# Side-chain swaps in a minibinder against a DUF1499 protein

The target was a DUF1499 domain-containing protein from Oceanospirillaceae.

Target sequence: MKKNSRLTWWIPALLYLAGCSSQAPSDLGLHDGRLAPCPGTPNCVGSEYPDSAEWVAPLNFSDPAPQAWARLQARVQAQGGQIESVSDIYMWATYRSKLLRFIDDVEFRLDAEQQRIQLRSASRLGYSDLGVNRERIEALRSTFATE

Starting binder sequence: QGFSKREIRFLEEIIDNLDRLGLSDDEYEEAAKELLRPLGYPESNENLRRIYDFIKEYRRRKQ

Folding the sequences together gives this model.
């Protein structure tokens, strides 16, 4: 007669910080081959949907796509972005505030055929960003254009 | 006063987390600047004072 015993592993309780920006939004990534649309709040800008009020232009390049993609990664890091995930066609980076660790998510999709990089920059918390997401993209556009 | 109930709840939650970090008064002034953006308030001496005064009064009540 065998006694079945199960060892119950104690999983430490995860401390969930309510109201903080630690949780990744579910709209990250590619959905039907495109970055998600902005949800209509002023703290998001994106390039995939040109008719939206939140629209910003994609990044254009004329050099080979692998070089442009590598340059973008370097420029994101130089601007203070932390690359969380990167593949041949998709990149996700975060920008965090110093003390409160508020997070903005910045995503990119490489469109090598059209020599464009589509993008989305959005804050996780709050309604407004006082223009920070748009300013980030335009500053990045400037440095991305130079070598 | 002058903040909505939603804004008050947000501020109190953030301040509770900040108190666990043991920040100096100067760091709380910088935290007030960081709070402007998610609250949607432009940077001004008035808005910074409103937030900083809220922080000081809330922390005093918790003692």
């Amino acid at each position: 007669m065998k006694k079945n015993s199960r060892l119950t592993w104690w999983i430490p309780a995860l401390l969930y910080l309510a109201g903080c920006s630690s949780q990744a939004p579910s709209d990250l990534g590619l959905h039907d081959g495109r970055l998600a649309p902005c949800p209509g709040t002023p703290n998001c800008v994106g390039s995939e949907y040109p008719d939206s009020a939140e629209w910003v232009a994609p990044l254009n390049f004329s050099d080979p796509a692998p070089q442009a993609w590598a340059r973008l990664q370097a420029r994101v890091q130089a601007q203070g972005g932390q690359i969380e995930s990167v593949s041949d066609i998709y990149m996700w980076a975060t920008y965090r505030s110093k003390l409160l660790r508020f997070i903005d998510d910045v995503e990119f999709r490489l469109d090598a055929e059209q020599q464009r990089i589509q993008l989305r920059s959005a804050s996780r918390l709050g309604y407004s960003d006082l223009g920070v997401n748009r300013e980030r993209i335009e500053a990045l556009r400037s440095t991305f254009a130079t070598e | 006063q002058g903040f909505s109930k939603r804004e008050i709840r947000f501020l109190e939650e953030i301040i509770d987390n900040l108190d666990r970090l043991g920040l100096s008064d100067d760091e709380y002034e910088e935290a007030a600047k960081e709070l402007l953006r998610p609250l949607g308030y432009p940077e001004s001496n008035e808005n910074l004072r409103r937030i900083y005064d809220f922080i000081k009064e809330y922390r005093r009540r918790k003692q």

All structures and binding outcomes below were predicted by computation, and none was measured.

## Candidate 1

The starting binder, the first baseline, received p.Ile8Arg + p.Pro38Val + p.Tyr41Arg. Ile8 in helix 1 had no steady target contact, Pro38 in helix 2 rested on target Phe102, and loop residue Tyr41 grazed target Leu130. The variant's predicted affinity decreased. No reliable complex emerged to show why, and the swaps were dropped.

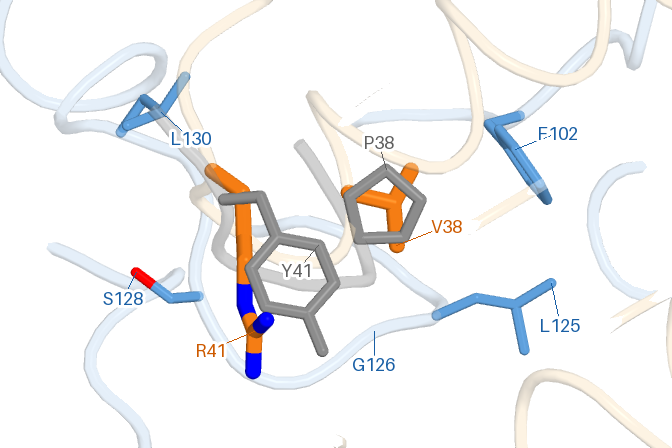
Swaps p.Pro38Val + p.Tyr41Arg with target Phe102, Leu125 and Leu130; old side chains are gray, new ones orange and target residues blue. These views use one predicted model apiece and draw its polar contacts as dashes; some don't hold up in repeat predictions, and the text doesn't count them.

## Candidate 2

Before p.Asn17Arg + p.Pro38Val, Asn17 in helix 1 touched target Leu17, and Pro38 touched target Phe102. The pair was predicted to leave complex formation about unaffected and was not kept. Arg17 met target Cys20, and Val38 spanned target Phe102 and Leu125, but binder Arg37 lost target Asp129, so gains and losses may have cancelled.

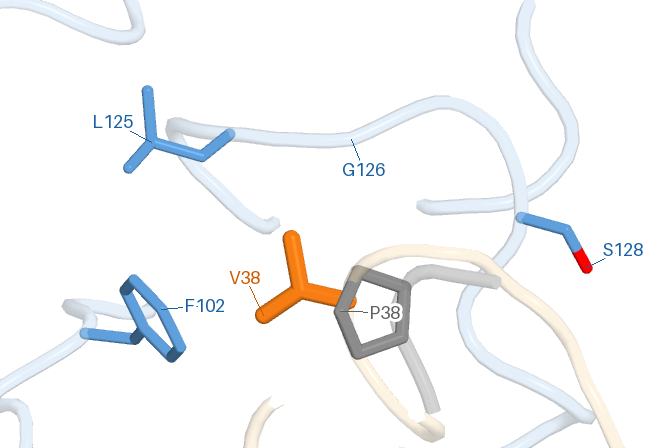
Swap p.Pro38Val with target Phe102 and Leu125.

## Candidate 3

In p.Ile14Gln + p.Asn17Arg + p.Tyr41Arg, the newly varied residue was Ile14 in helix 1, which brushed target Leu100 and Phe102. The binder was predicted to outperform the baseline and replaced it. Gln14 settled against both residues, Arg17 hydrogen-bonded to the target's Leu100 backbone, and Arg41 only grazed target Leu130. Closer packing and the added hydrogen bond may have anchored helix 1, although no swap was isolated.

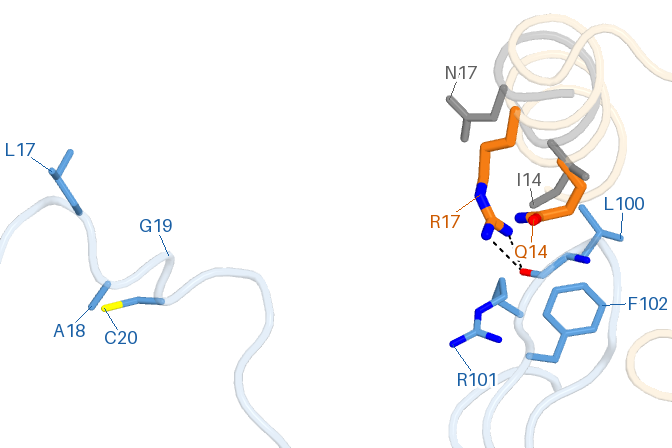
Swaps p.Ile14Gln + p.Asn17Arg with target Leu17, Leu100 and Phe102.

## Candidate 4

The swaps p.Ile15Leu + p.Pro38Ile replaced a helix 1 residue without steady target contact and the proline on target Phe102. Binding was expected to decrease sharply, so the baseline stood. No dependable complex was obtained. Isoleucine may have been too large at position 38, or Leu15 may have disturbed the binder's own packing.

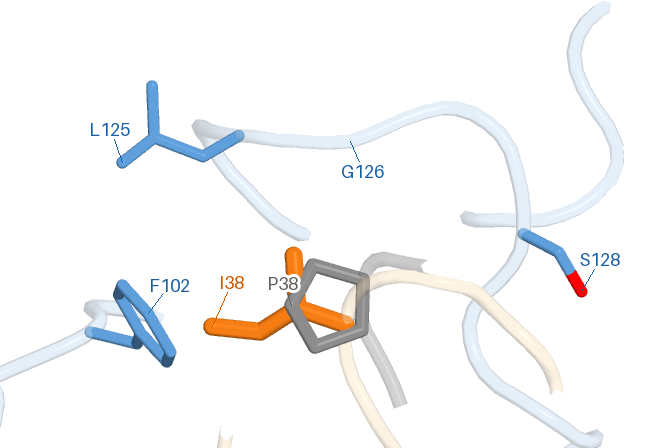
Swap p.Pro38Ile, laid onto the baseline pose, with target Phe102 and Leu125.

## Candidate 5

Of the residues changed by p.Ile8Arg + p.Leu18Ile + p.Asn45Asp, only Leu18 in helix 1 engaged the target, at Leu100; Asn45 lay in helix 3. With these modifications, predicted affinity held about steady, and none was kept. Ile18 preserved the contact, consistent with one aliphatic side chain standing in for another. New contacts elsewhere, including binder Ala31 on target Leu100, brought no net benefit.

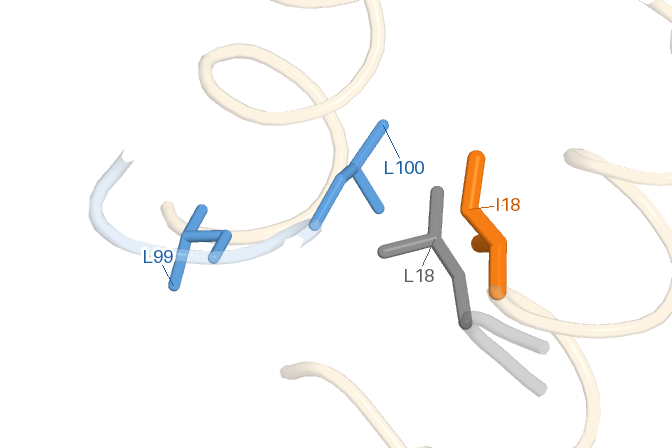
Swap p.Leu18Ile with target Leu99 and Leu100.

## Candidate 6

The pair p.Ile8Arg + p.Pro38Val revisited noncontacting Ile8 and the proline against target Phe102. Predicted affinity increased, and both swaps entered the baseline. The binder shifted, placing Val38 against target Phe102 and Leu125, while Arg8 stayed out of contact. Binder Arg37 also no longer lay near the like charge of target Arg136. Broader hydrophobic contact and less repulsion plausibly helped, though earlier combinations containing Val38 had brought no gain.

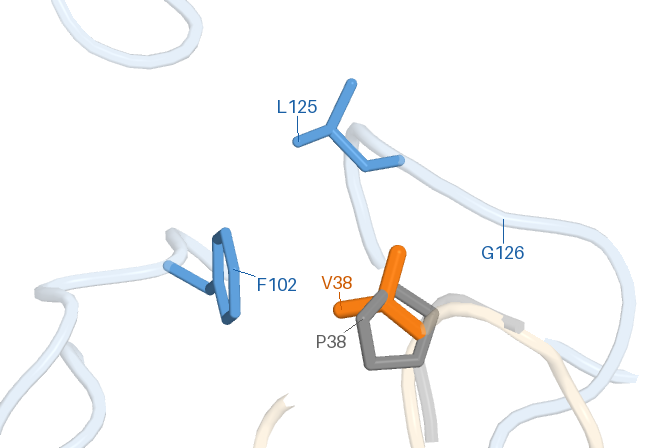
Swap p.Pro38Val with target Phe102 and Leu125, the old binder laid onto the new pose.

## Candidate 7

Before p.Phe10Trp + p.Leu35Lys, Phe10 in helix 1 lay against target Phe102, and Leu35 in helix 2 against target Leu100 and Phe102. The pair was predicted to strongly disfavor complex formation and was discarded. The binder could not be placed reliably. Burying lysine's charge among nonpolar groups would be costly, and tryptophan might have added crowding.

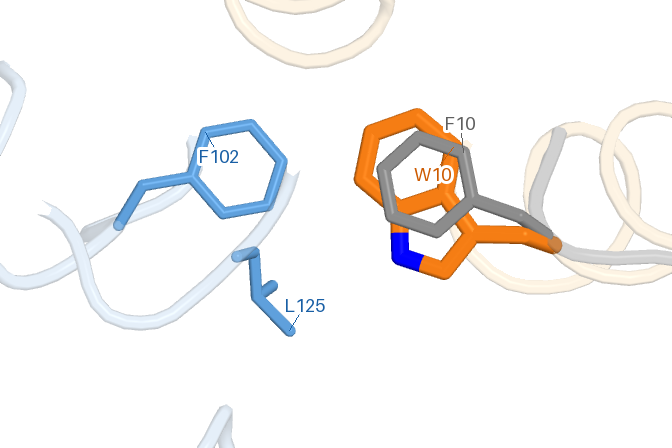
Swap p.Phe10Trp, laid onto the baseline pose, with target Phe102 and Leu125.

## Candidate 8

The swaps p.Glu43Pro + p.Ser44Thr altered two loop residues lacking steady target contacts. The modelled binder outperformed the baseline and succeeded it. In a shifted pose, Pro43 skimmed target Leu130, Thr44 remained free, and binder Leu23 reached target Leu99. Proline may have stiffened the loop, but the direct contacts explained little.

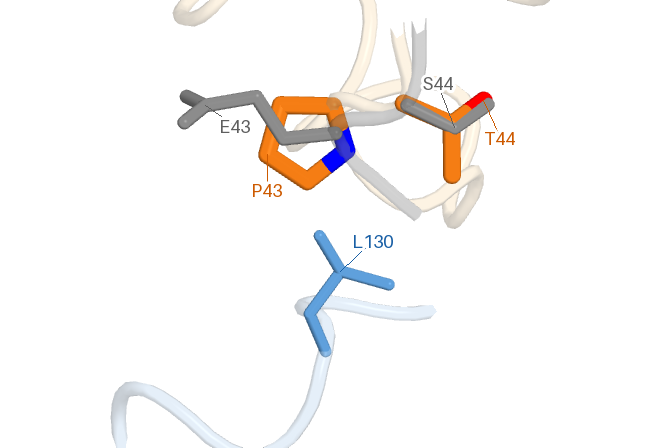
Swaps p.Glu43Pro + p.Ser44Thr with target Leu130, the old binder laid onto the new pose.

## Candidate 9

Next came p.Arg6Tyr + p.Phe10Ile + p.Leu35Trp. Arg6 in helix 1 had no steady partner, whereas Phe10 and Leu35 shared target Phe102. Binding was expected to fall far below the baseline, which was retained. Tyr6 hydrogen-bonded to the target's Gly126 backbone and Ile10 kept target Phe102, but Trp35 touched only target Leu100. Binder Gln14 left target Phe102, and binder Arg17 moved its backbone hydrogen bond from target Leu100 to Leu99. The bulky indole may have displaced these neighbors.

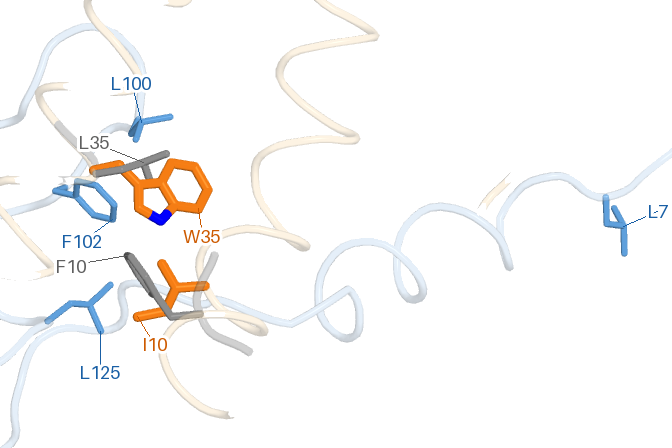
Swaps p.Phe10Ile + p.Leu35Trp with target Leu100, Phe102 and Leu125.

## Candidate 10

Before p.Gly40Tyr + p.Pro42Tyr, both loop residues lightly touched target Leu130, and Gly40 also brushed target Ser128. Through these swaps, predicted affinity fell steeply, and neither was kept. Tyr40 only grazed target Ser128, and Tyr42 found no steady partner. The loop may have depended on the distinctive backbone geometry of glycine or proline.

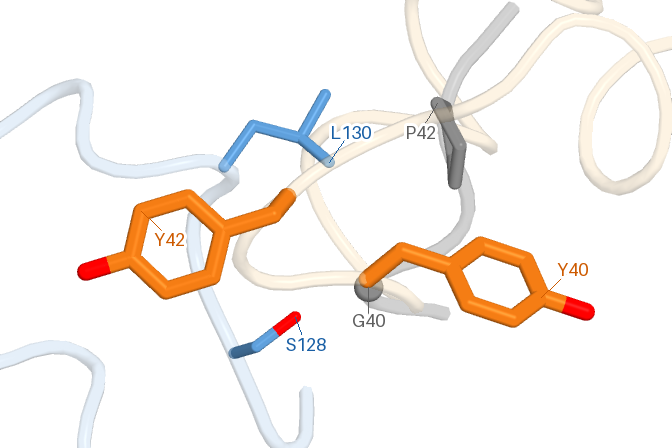
Swaps p.Gly40Tyr + p.Pro42Tyr with target Ser128 and Leu130.

## Candidate 11

The pair p.Gln14Leu + p.Pro42Met replaced the glutamine on target Phe102 and the proline near target Leu130. Predicted affinity decreased greatly, leaving the baseline in place. No credible complex was found. A second loss involving Pro42 suggested a role in shaping the loop, although Leu14 could also have been responsible.

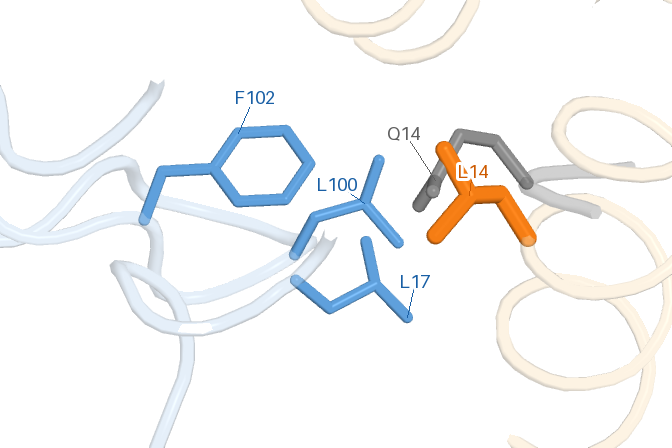
Swap p.Gln14Leu with target Leu17, Leu100 and Phe102.

## Candidate 12

Both leucines changed by p.Leu18Ile + p.Leu35Ile had pressed against target Leu100, and Leu35 also against target Phe102. The pair was predicted to favor complex formation and was carried forward. Ile18 merely brushed target Leu100, while Ile35 kept that contact alone and binder Ala31 joined it. Isoleucine branches closer to the backbone and may have fitted better, but the contacts did not clearly explain the gain.

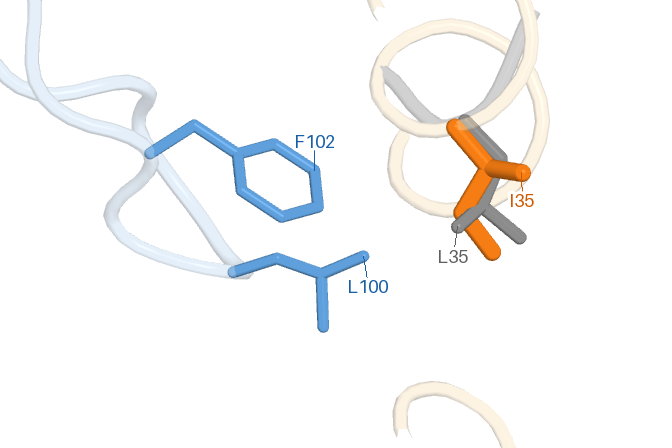
Swap p.Leu35Ile with target Leu100 and Phe102.

## Candidate 13

Before p.Ile18Lys + p.Glu30Leu, Ile18 skimmed target Leu100, and Glu30 in helix 2 leaned on target Leu99. The binder was predicted to underperform the baseline by a wide margin and was set aside. Leu30 contacted target Lys98 and Leu99, whereas Lys18 had no steady partner. A charge at position 18 may have upset hydrophobic packing, or removing an acid near target Lys98 may have weakened attraction.

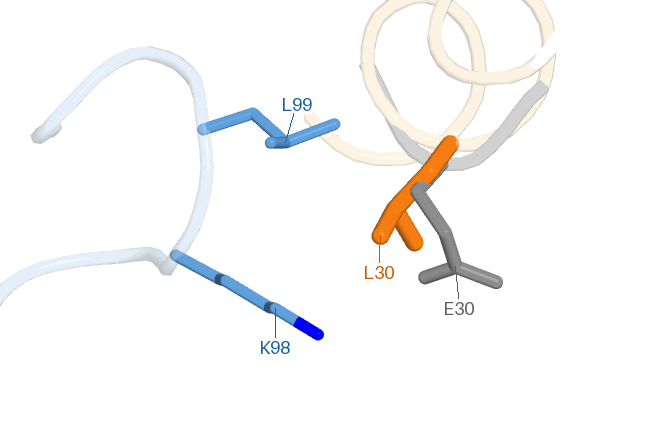
Swap p.Glu30Leu with target Lys98 and Leu99.

## Candidate 14

The swaps p.Arg17Ile + p.Glu34Tyr changed two hydrogen-bonding residues. Arg17 bonded to the target's Leu100 backbone, and Glu34 in helix 2 to target Ser97 and the backbone of Lys98, Leu99 and Leu100. Binding was expected to decrease markedly, and the pair was rejected. No trustworthy pose remained. A carboxylate can accept several hydrogen bonds from a loop at once, which tyrosine probably could not reproduce, and isoleucine's side chain forms none.

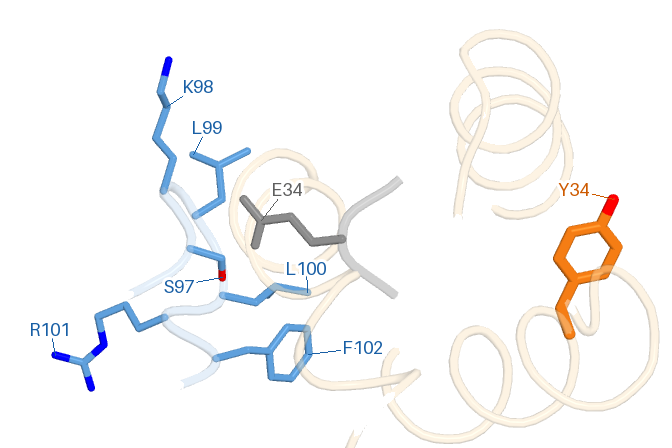
Swap p.Glu34Tyr, laid onto the baseline pose, with target Ser97 through Phe102.

## Candidate 15

Helix 2 received p.Glu34Arg + p.Arg37Pro + p.Val38Ser. Glu34 held the target's Ser97 to Leu100 segment, Arg37 formed a salt bridge with target Asp104, and Val38 covered target Phe102 and Leu125. With these modifications, predicted affinity fell sharply, and the baseline stood. No convincing complex formed. Charge reversal, proline within a helix and lost hydrophobic contact were all plausible causes.

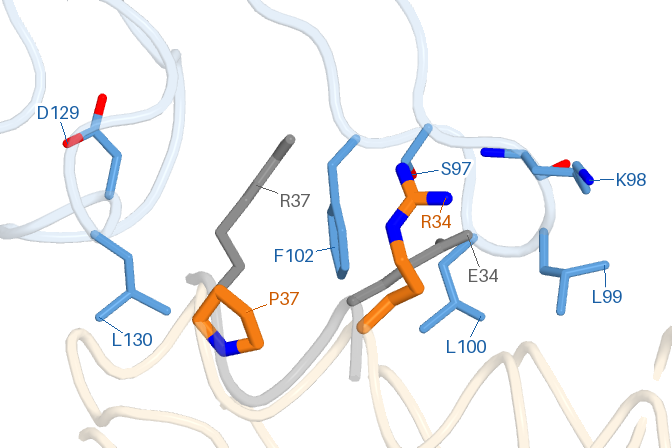
Swaps p.Glu34Arg + p.Arg37Pro, laid onto the baseline pose, with target Ser97 through Leu100, Asp129 and Leu130.

## Candidate 16

The pair p.Arg6Glu + p.Ser24Asn changed a helix 1 residue and a loop residue, neither in steady contact with the target. Predicted affinity increased, and both swaps were kept. Neither new residue engaged the target, so contacts did not explain the gain; altered charge balance or binder stability might have contributed.

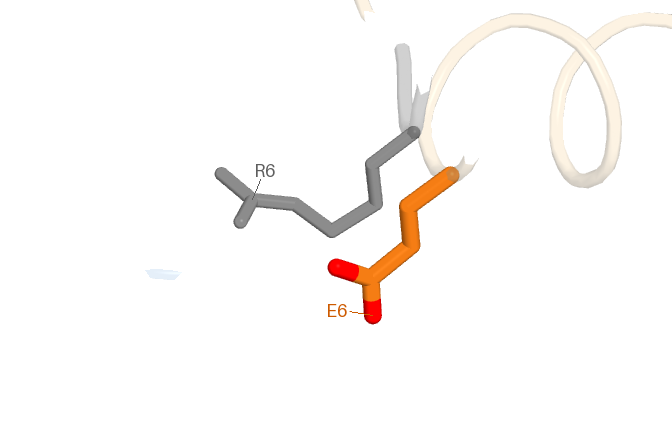
Swap p.Arg6Glu, with no target residue close enough to draw.

## The resulting design

Candidate 16 was the best design overall, with a confidently modelled interface and far better predicted binding than the start.

Final binder sequence: QGFSKEERRFLEEQIDRIDRLGLNDDEYEEAAKEILRVLGRPPTNENLRRIYDFIKEYRRRKQ

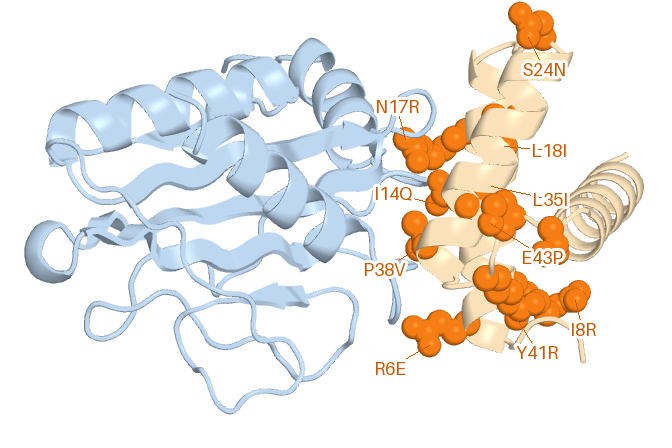
The final complex, with the target pale blue, the binder pale orange and side chains that differ from the start as orange spheres.

The predictions favored a binder that surrounded target Leu99, Leu100 and Phe102. Binder Phe10, Gln14 and Val38 covered the phenylalanine, with the compact valine also reaching target Leu125. Small Ala31 and aliphatic Ile35 met target Leu100, while binder Leu23, Glu27 and Glu30 lined target Leu99. Polar anchors completed the site: an acid at binder position 34 bonded to target Ser97 and the following backbone, and an arginine at 17 to the target's Leu100 backbone. Binder Arg37 lay against target Asp129 and Val132, although its earlier salt bridge was absent from the final model.

The predictions disfavored combinations that put lysine at binder position 18 or 35, tryptophan at 10 or 35, or isoleucine at 38, as well as those replacing Glu30, Glu34, Arg37, Gly40 or Pro42. Because these swaps came in groups, each warning remained tentative. Overall, the models favored closely fitting side chains around the target's hydrophobic patch, with the hydrogen-bond anchors and the binder's loop glycine and proline preserved.